# Designing a minibinder against a Neisseria heme-binding protein

The target is a GlcG/HbpS family heme-binding protein from Neisseria.

Target sequence: MEKIKHSAHINLTTAHKLIQFGMEYAGHKHLHLAIAIVDAGGHLLAFARMDEAALIAIDTAINKAKTAVYLKAPSAQLANFSSQTALSVSATNKFTALQGGVPLLHQGRMVGAVGVSGADGESDNRTAEMIAAAFAG

Starting binder: SDEELLEELLKNLKDPKKFVKILRRARKMGGISRKAVEKVKKKNKKDYDDETVDMVLSLTKEMEEI

A model of the two together, with the target as the first chain:
Amino acid sequence: MEKIKHSAHINLTTAHKLIQFGMEYAGHKHLHLAIAIVDAGGHLLAFARMDEAALIAIDTAINKAKTAVYLKAPSAQLANFSSQTALSVSATNKFTALQGGVPLLHQGRMVGAVGVSGADGESDNRTAEMIAAAFAG
Amino acid sequence: SDEELLEELLKNLKDPKKFVKILRRARKMGGISRKAVEKVKKKNKKDYDDETVDMVLSLTKEMEEI
Repeated sequence: MEKIKHSAHINLTTAHKLIQFGMEYAGHKHLHLAIAIVDAGGHLLAFARMDEAALIAIDTAINKAKTAVYLKAPSAQLANFSSQTALSVSATNKFTALQGGVPLLHQGRMVGAVGVSGADGESDNRTAEMIAAAFAG
Repeated sequence: SDEELLEELLKNLKDPKKFVKILRRARKMGGISRKAVEKVKKKNKKDYDDETVDMVLSLTKEMEEI
């Protein structure tokens, strides 16, 4: 009986290409975004912030990506917990119920997540979904 | 045709799953020609500016590397 669990993680080269893809997509609307990619453990792997993105977008993008890994679901789904549970988790662990965090799936398996912040919630989330769709193949 | 694929991409900019599906079809066809880009820019000036069309073309090229 095997005593260990195997896991797969998105690699850095692909994470950089996804960030470039997302920034190019967002640029057609003159959006000023931060884009974070975390591995399957929720640890930051790659990050870019467009020159005019607000500084608050930095931690917010990272937290959206981490939340998506921890939930194995979009970050917006954190709101589906009871309000007391969601508030407690958000206050102590830097998670967020804001939309814009999306798992990165390879052949149905989560190998990381992307988080996008800096514009309105729908634009952030659409950009994150575009990146995740490009990755999933 | 690659002109039709580019127009389809423009129509689906806000639908990530459809958009990426069309990007993959364009990649399988060997990309979108400069001739098709110029025709789409002229035909669709009312609805999409040249910057948007150029962005979509750039995404088809970036998709090849993902």

All structures here are computer-generated, and the effects on binding are predicted from those models rather than measured.

## 1. V20I/L59H

Problem: In the starting binder, Val20 rests on the target's Ala133 and Ala134, while Leu59 lies against its Phe21, Glu24 and Tyr25. Is V20I/L59H predicted to help, hurt or be neutral?

Solution: It hurts badly, and no reliable binding pose emerges. Histidine brings a polar ring to a largely hydrophobic contact, and isoleucine adds bulk against the alanines. Either could be responsible.

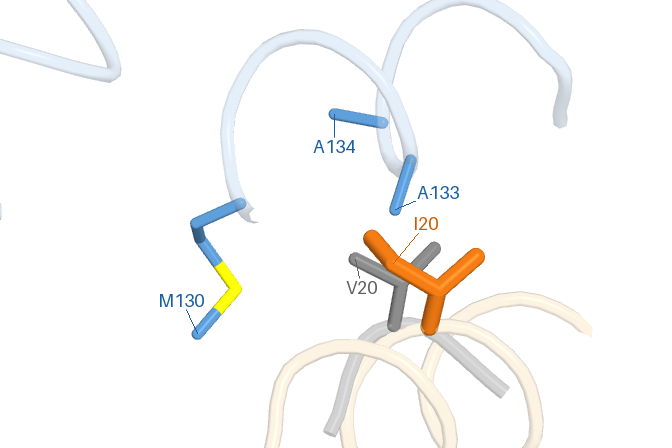
V20I beside the target's Met130, Ala133 and Ala134, with the old side chain in gray, the new one in orange and target residues in blue. Dashes in these pictures mark polar contacts in a single prediction; the text counts only contacts that most of the models share.

## 2. V20I/L59I

Problem: This variant puts isoleucine at both of those sites, replacing Val20 by the target's alanines and Leu59 by its aromatic rings. Is V20I/L59I expected to be harmful or helpful to the complex?

Solution: Very harmful, again with no trustworthy pose. Both side chains remain hydrophobic, which suggests that shape matters too. Isoleucine is larger than valine and branches closer to the backbone than leucine.

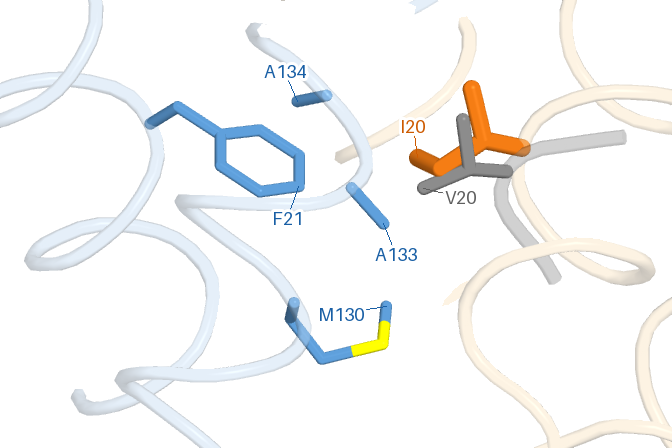
V20I with the target's Phe21, Met130, Ala133 and Ala134.

## 3. L23M/L59V

Problem: The binder's Leu23 shares the target's Phe21 with Leu59, which also reaches Glu24 and Tyr25. Is complex formation predicted to be favoured or disfavoured by L23M/L59V?

Solution: Strongly disfavoured, and the binder cannot be placed with confidence. A flexible methionine and a shorter valine may together loosen the fit around Phe21.

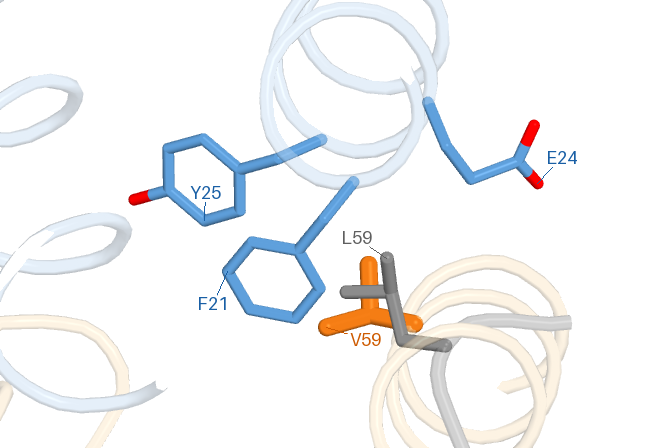
L59V near the target's Phe21, Glu24 and Tyr25.

## 4. E51Y/E65W

Problem: The binder's Glu51 grazes the target's His30. Its Glu65 lies against the target's Lys17 and forms a backbone hydrogen bond with it. Is the E51Y/E65W variant predicted to bind more tightly than the starting design?

Solution: No, far less tightly. With no dependable pose, there are no contacts to explain why, though large aromatic rings may be hard to accommodate at these edges of the interface.

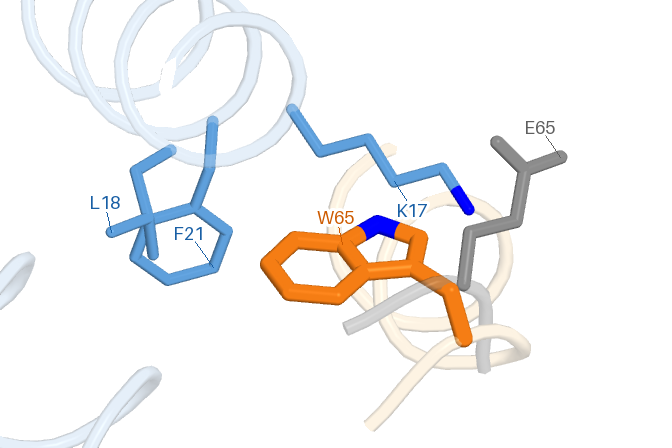
E65W alongside the target's Lys17, Leu18 and Phe21.

## 5. N44Y/E62A

Problem: The binder's Asn44 has no lasting target contact. Its Glu62 hydrogen-bonds to the backbone of the target's Phe21 and presses against both Phe21 and the similarly charged Glu24. How does N44Y/E62A rate in the prediction: helpful, harmful or neutral?

Solution: Helpful, and this variant becomes the current lead. Ala62 still touches Phe21, while Tyr44 stays clear of the target. Relief of repulsion with Glu24 is a plausible reason, although the substitutions are not tested separately.

Other contacts shift as well. The binder's Glu51 gains a hydrogen bond to His30, Met55 reaches Lys29, and Ser58 meets His28. Its Leu13 and Arg24 give up hydrogen bonds to Tyr25 and Ala133, respectively, and Lys14 eases away from Arg126.

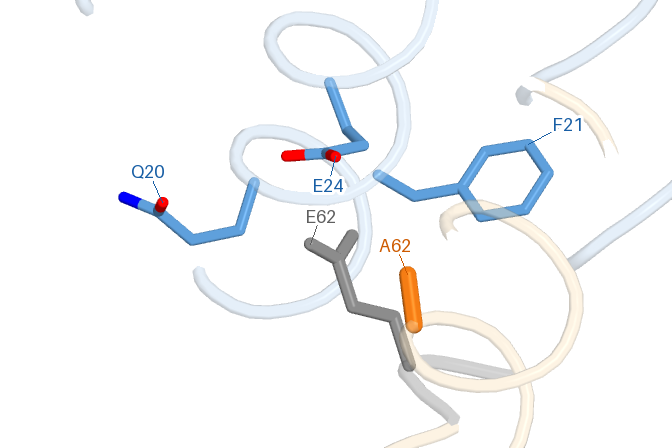
E62A with the target's Gln20, Phe21 and Glu24.

## 6. V20Y/E51D

Problem: In the current lead, Val20 sits on the target's Ala133 and Ala134, and Glu51 hydrogen-bonds to its His30. Do the models find V20Y/E51D harmful or helpful?

Solution: Very harmful, leaving no convincing pose. Tyrosine may be too large for a spot where the helices approach closely, and the shorter aspartate may fall short of His30.

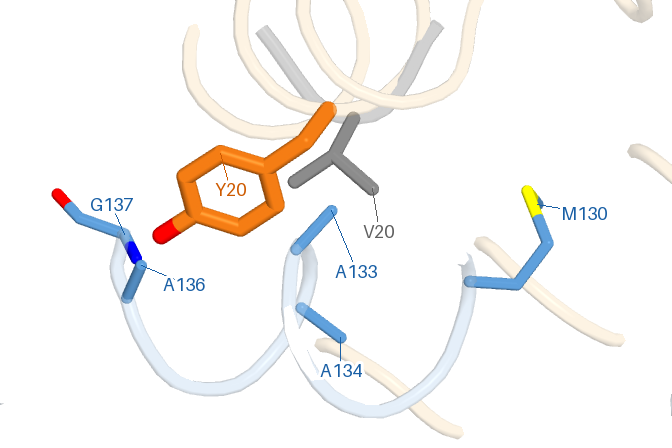
V20Y beside the target's Met130, Ala133, Ala134 and Gly137.

## 7. K17R/L59V

Problem: The binder's own Lys17 only brushes the target's Ala133, while Leu59 contacts its Phe21, Glu24 and Tyr25. Is K17R/L59V expected to favour or disfavour complex formation?

Solution: It disfavours it. Arg17 finds no steady partner, and Val59 keeps leucine's neighbours. The binder's Lys14 regains contact with Arg126, but Ser58 loses its hold on Glu24 and His28. Valine may fill the site less well, unsettling the adjacent serine.

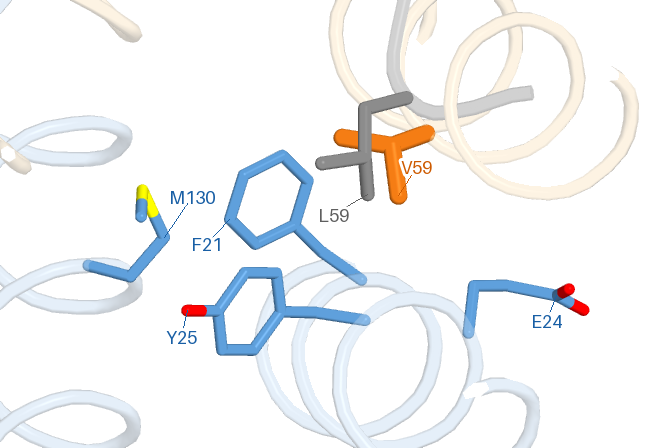
L59V among the target's Phe21, Glu24, Tyr25 and Met130.

## 8. K14D

Problem: Lys14, in a binder loop, makes only glancing contact with the target's Arg126. Is the K14D variant predicted to bind more tightly than the current lead?

Solution: Yes, more tightly, and K14D is carried forward. Asp14 forms a salt bridge with Arg126. The gain probably comes from replacing a positive charge beside the arginine with a negative one.

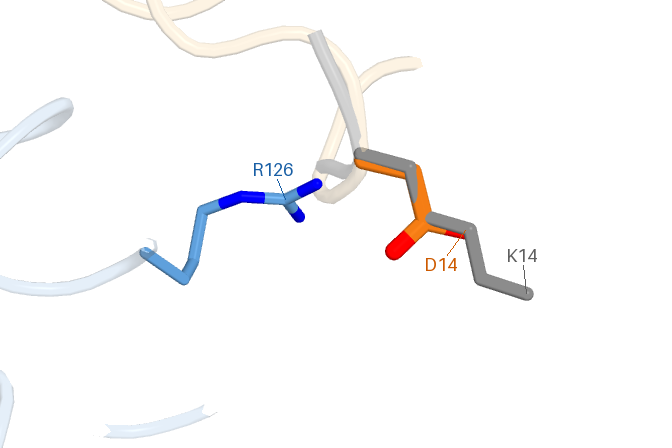
K14D next to the target's Arg126.

## 9. M55E/A62S

Problem: The binder's Met55 lies across the target's Tyr25, His28 and Lys29, and Ala62 touches its Phe21. Does M55E/A62S help, hurt or make no difference in the models?

Solution: It hurts considerably. Glu55 hydrogen-bonds to His28, Ser62 hydrogen-bonds to Glu24, and the binder's Asp14 gains a salt bridge with Lys29. However, the substituted positions no longer cover Tyr25, Lys29 or Phe21. The binder's Leu23 also leaves Phe21, and its Arg24 and Glu51 lose hydrogen bonds. The new polar contacts apparently cannot repay these losses.

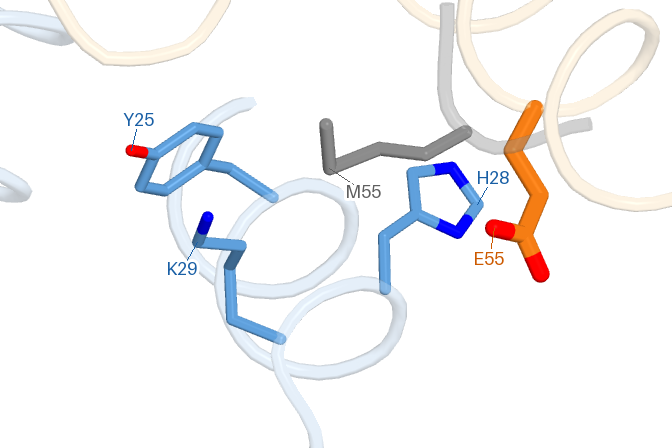
M55E with the target's Tyr25, His28 and Lys29.

## 10. E65S

Problem: Near the binder's C-terminus, Glu65 leans on the target's Lys17 and makes a backbone hydrogen bond with it. Is E65S predicted to be harmful or helpful?

Solution: Neither; it is roughly neutral, and the current lead stays. Ser65 preserves both interactions, suggesting that glutamate's charge contributes little despite the nearby lysine.

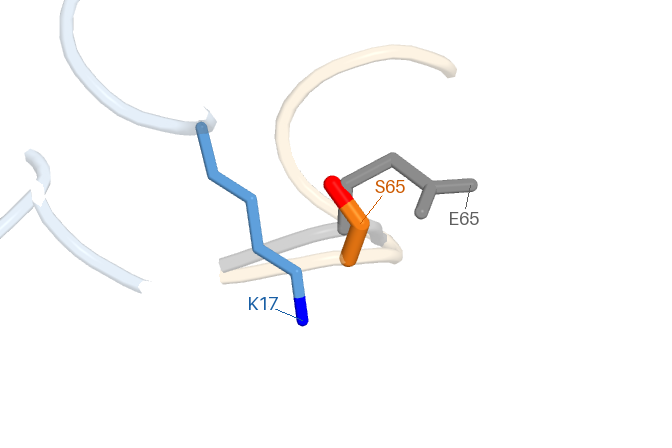
E65S beside the target's Lys17.

## 11. F19H

Problem: The binder's Phe19 rests against the target's Met130. Is complex formation favoured or disfavoured by F19H in the prediction?

Solution: Strongly disfavoured. His19 still touches Met130, and the binder's Asp14 adds a backbone hydrogen bond to Arg126, but Leu23 loses contact with the target's Phe21. A smaller, more polar ring probably suits methionine less well and gives less support to the surrounding hydrophobic cluster.

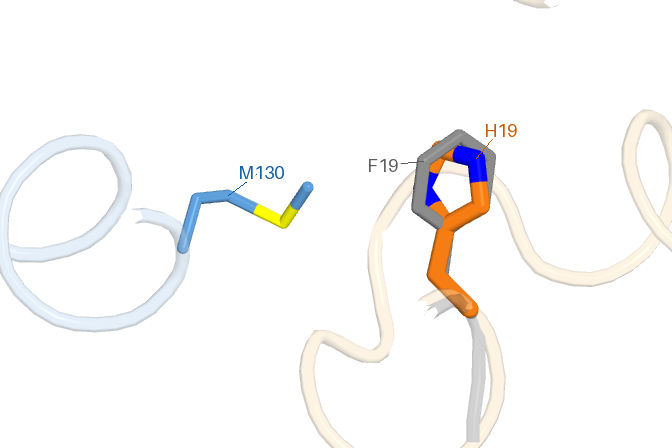
F19H against the target's Met130.

## 12. F19V/L59K

Problem: The binder's Phe19 covers the target's Met130, and Leu59 covers its Phe21, Glu24 and Tyr25. Do the models expect the F19V/L59K variant to bind more tightly than the current lead?

Solution: No, much less tightly, and they settle on no credible pose. Valine offers less surface than phenylalanine. Lysine could in principle pair with Glu24, but burying its charge beside the aromatic rings is likely to be costly.

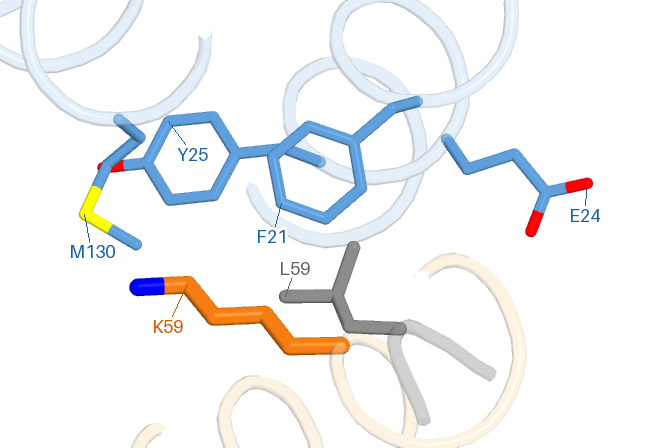
L59K near the target's Phe21, Glu24, Tyr25 and Met130.

## 13. L59S/I66L

Problem: The binder's Leu59 meets the target's Phe21, Glu24 and Tyr25, while the terminal Ile66 nestles among its Lys17, Leu18, Phe21 and Ala134. Is the predicted effect of L59S/I66L helpful, harmful or neutral?

Solution: Harmful, and the binder shifts position. Ser59 retains only Phe21, and Leu66 has no stable target contact. The binder's Leu13 now engages Tyr25 and His28, but the Asp14 salt bridge breaks, Val20 leaves Ala134, and Leu23 leaves Phe21. Shrinking residue 59 may remove an anchor, so this says little about I66L itself.

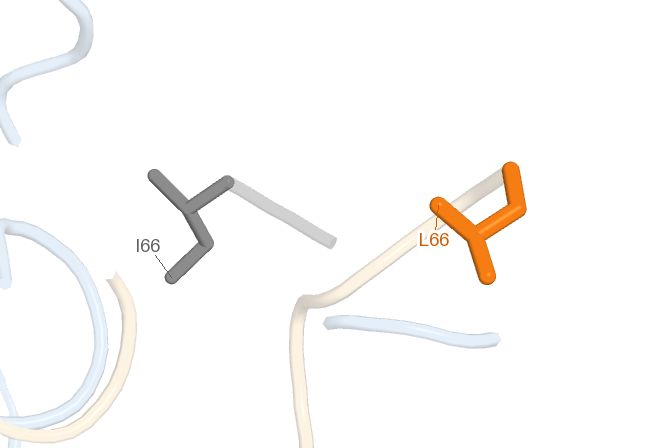
I66L, with the old binder laid onto the new pose and no target residue close enough to be drawn.

## 14. K41R/E65S

Problem: The binder's Lys41 has no steady contact with the target, while Glu65 touches the target's Lys17 and shares a backbone hydrogen bond with it. Is K41R/E65S computed to harm or help the complex?

Solution: It helps, and both substitutions enter the current lead. Ser65 keeps the interactions with Lys17, and Arg41 remains off the interface. Since E65S alone is neutral, the gain points to K41R or to the combination. The contacts do not explain it.

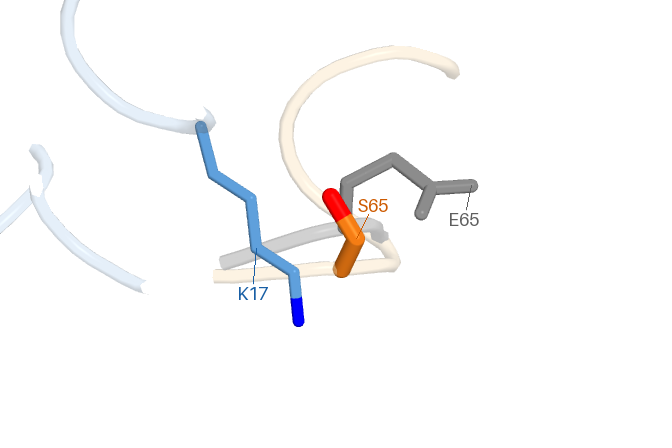
E65S with the target's Lys17.

## 15. P16V/D54E

Problem: The binder's Pro16 sits against the target's Arg126, Glu129 and Met130, and Asp54 skims its His28. Is P16V/D54E predicted to favour or disfavour complex formation?

Solution: Neither; formation is essentially unaffected, and the variant is not kept. Val16 has the same partners as proline, and Glu54 still only skims His28. The binder's Val20 gains contact with Met130 and its Arg24 hydrogen-bonds to the Ala133 backbone, without evident benefit. Valine seems an adequate compact replacement for proline here.

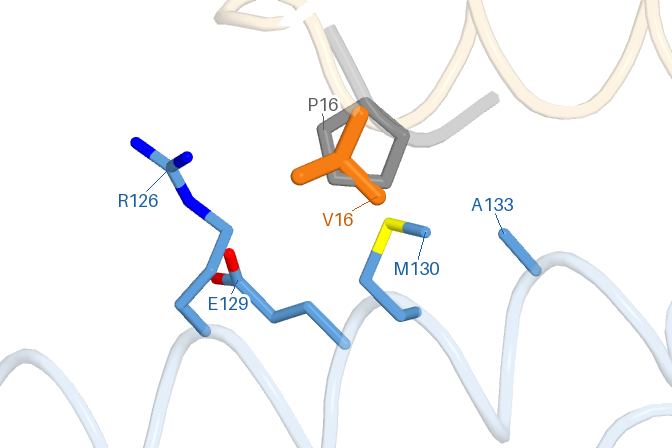
P16V with the target's Arg126, Glu129, Met130 and Ala133.

## 16. D54S/S58Y

Problem: The binder's Asp54 hardly reaches the target's His28, whereas Ser58 hydrogen-bonds to both Glu24 and His28. Is the D54S/S58Y variant expected to bind more tightly than the current lead?

Solution: No, less tightly. Ser54 remains marginal, and Tyr58 rests on Glu24 and His28 without hydrogen-bonding to either. Those lost bonds are the likelier cause, since tyrosine carries its hydroxyl much farther from the backbone.

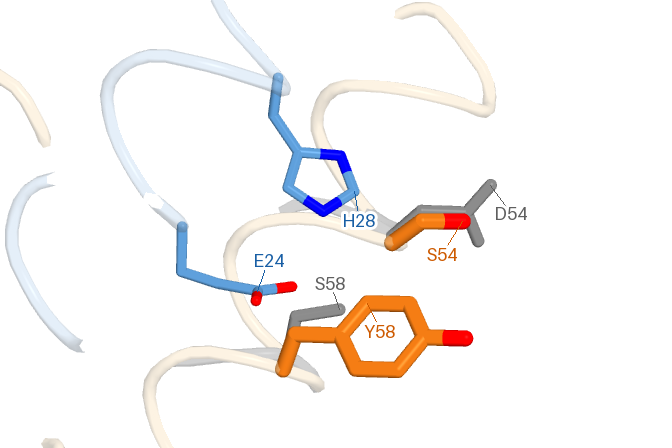
S58Y and D54S near the target's Glu24 and His28.

## 17. S65G/I66L

Problem: The binder's Ser65 touches the target's Lys17 and forms a backbone hydrogen bond with it. Ile66 contacts the target's Lys17, Leu18, Phe21 and Ala134. By prediction, does S65G/I66L help, hurt or leave things level?

Solution: It helps, and the variant becomes the current lead. Gly65 only grazes Lys17, and Leu66 keeps Lys17, Leu18 and Phe21 but lets go of Ala134. These losses do not account for a gain. Glycine's flexibility may let leucine settle more comfortably, with Leu59 in place this time, but neither substitution can be credited alone.

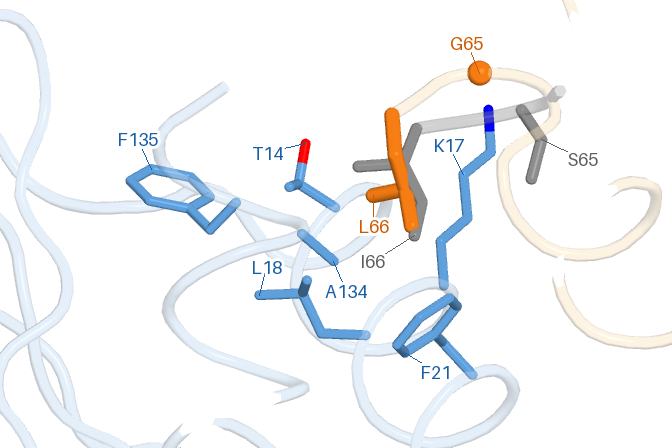
I66L and S65G with the target's Thr14, Lys17, Leu18, Phe21 and Ala134.

## 18. E51L

Problem: In the current lead, Glu51 makes only faint contact with the target's His28 and His30. Is E51L predicted to be harmful or helpful to the complex?

Solution: Harmful, so Glu51 stays. Leu51 just brushes His28, and the binder's Ser58 moves against that histidine. These small changes offer no clear explanation, though leucine may be left exposed where glutamate is comfortable in water.

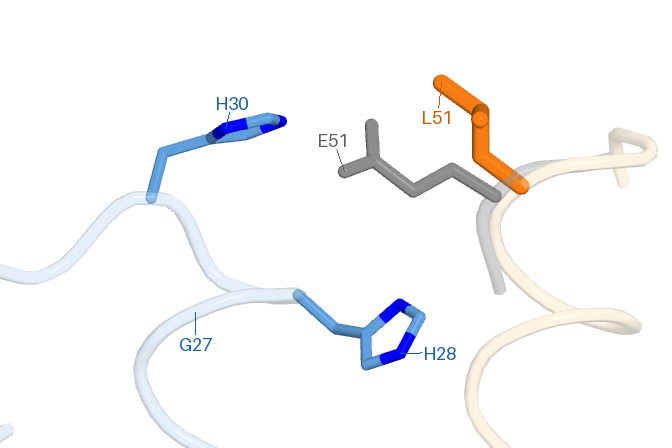
E51L near the target's Gly27, His28 and His30.

## What this target wants from a binder

The best design overall is variant 17, whose modelled interface is confident and whose predicted binding is far better than at the start. It carries K14D/K41R/N44Y/E62A/E65G/I66L.

Final binder: SDEELLEELLKNLDDPKKFVKILRRARKMGGISRKAVEKVRKKYKKDYDDETVDMVLSLTKAMEGL

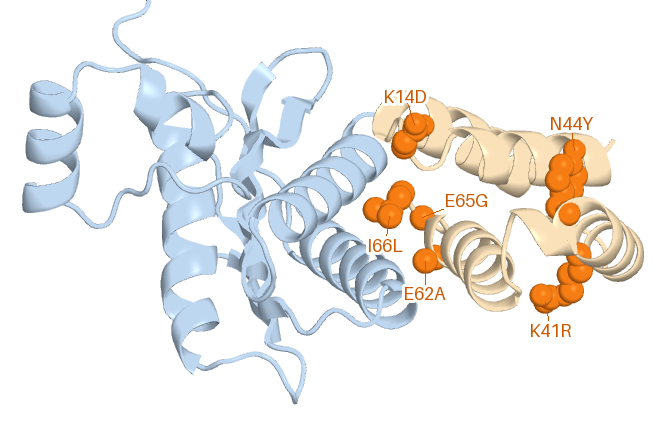
The final complex, with the target in pale blue, the binder in pale orange and side chains that differ from the start as orange spheres.

The predictions favour a closely fitted hydrophobic surface across two target helices. The binder's Leu23, Leu59, Ala62, Met63 and Leu66 surround the target's Phe21, and Met55 extends the cover over Tyr25, His28 and Lys29. On the other target helix, Phe19 meets Met130, Val20 meets Ala133 and Ala134, and a compact proline or valine at 16 fits by Arg126 and Glu129. Keep leucine at 59, a large nonpolar ring at 19 and a small hydrophobic side chain at 20. Every variant that changes one of these is predicted to bind less well, though only F19H is tested alone.

Around that core, the models favour a short hydrogen-bonding side chain at binder position 58, facing Glu24 and His28, and a small nonpolar one at 62. The binder's Arg24 holds the backbone of Ala134. Aspartate is preferred to lysine at 14, near Arg126, although its salt bridge is not among the final model's steady contacts. Position 65 can be as small as serine or glycine.

The predictions argue against placing like charges together, trading hydrophobic cover for polar contacts, and adding bulky or greasy side chains at the rim.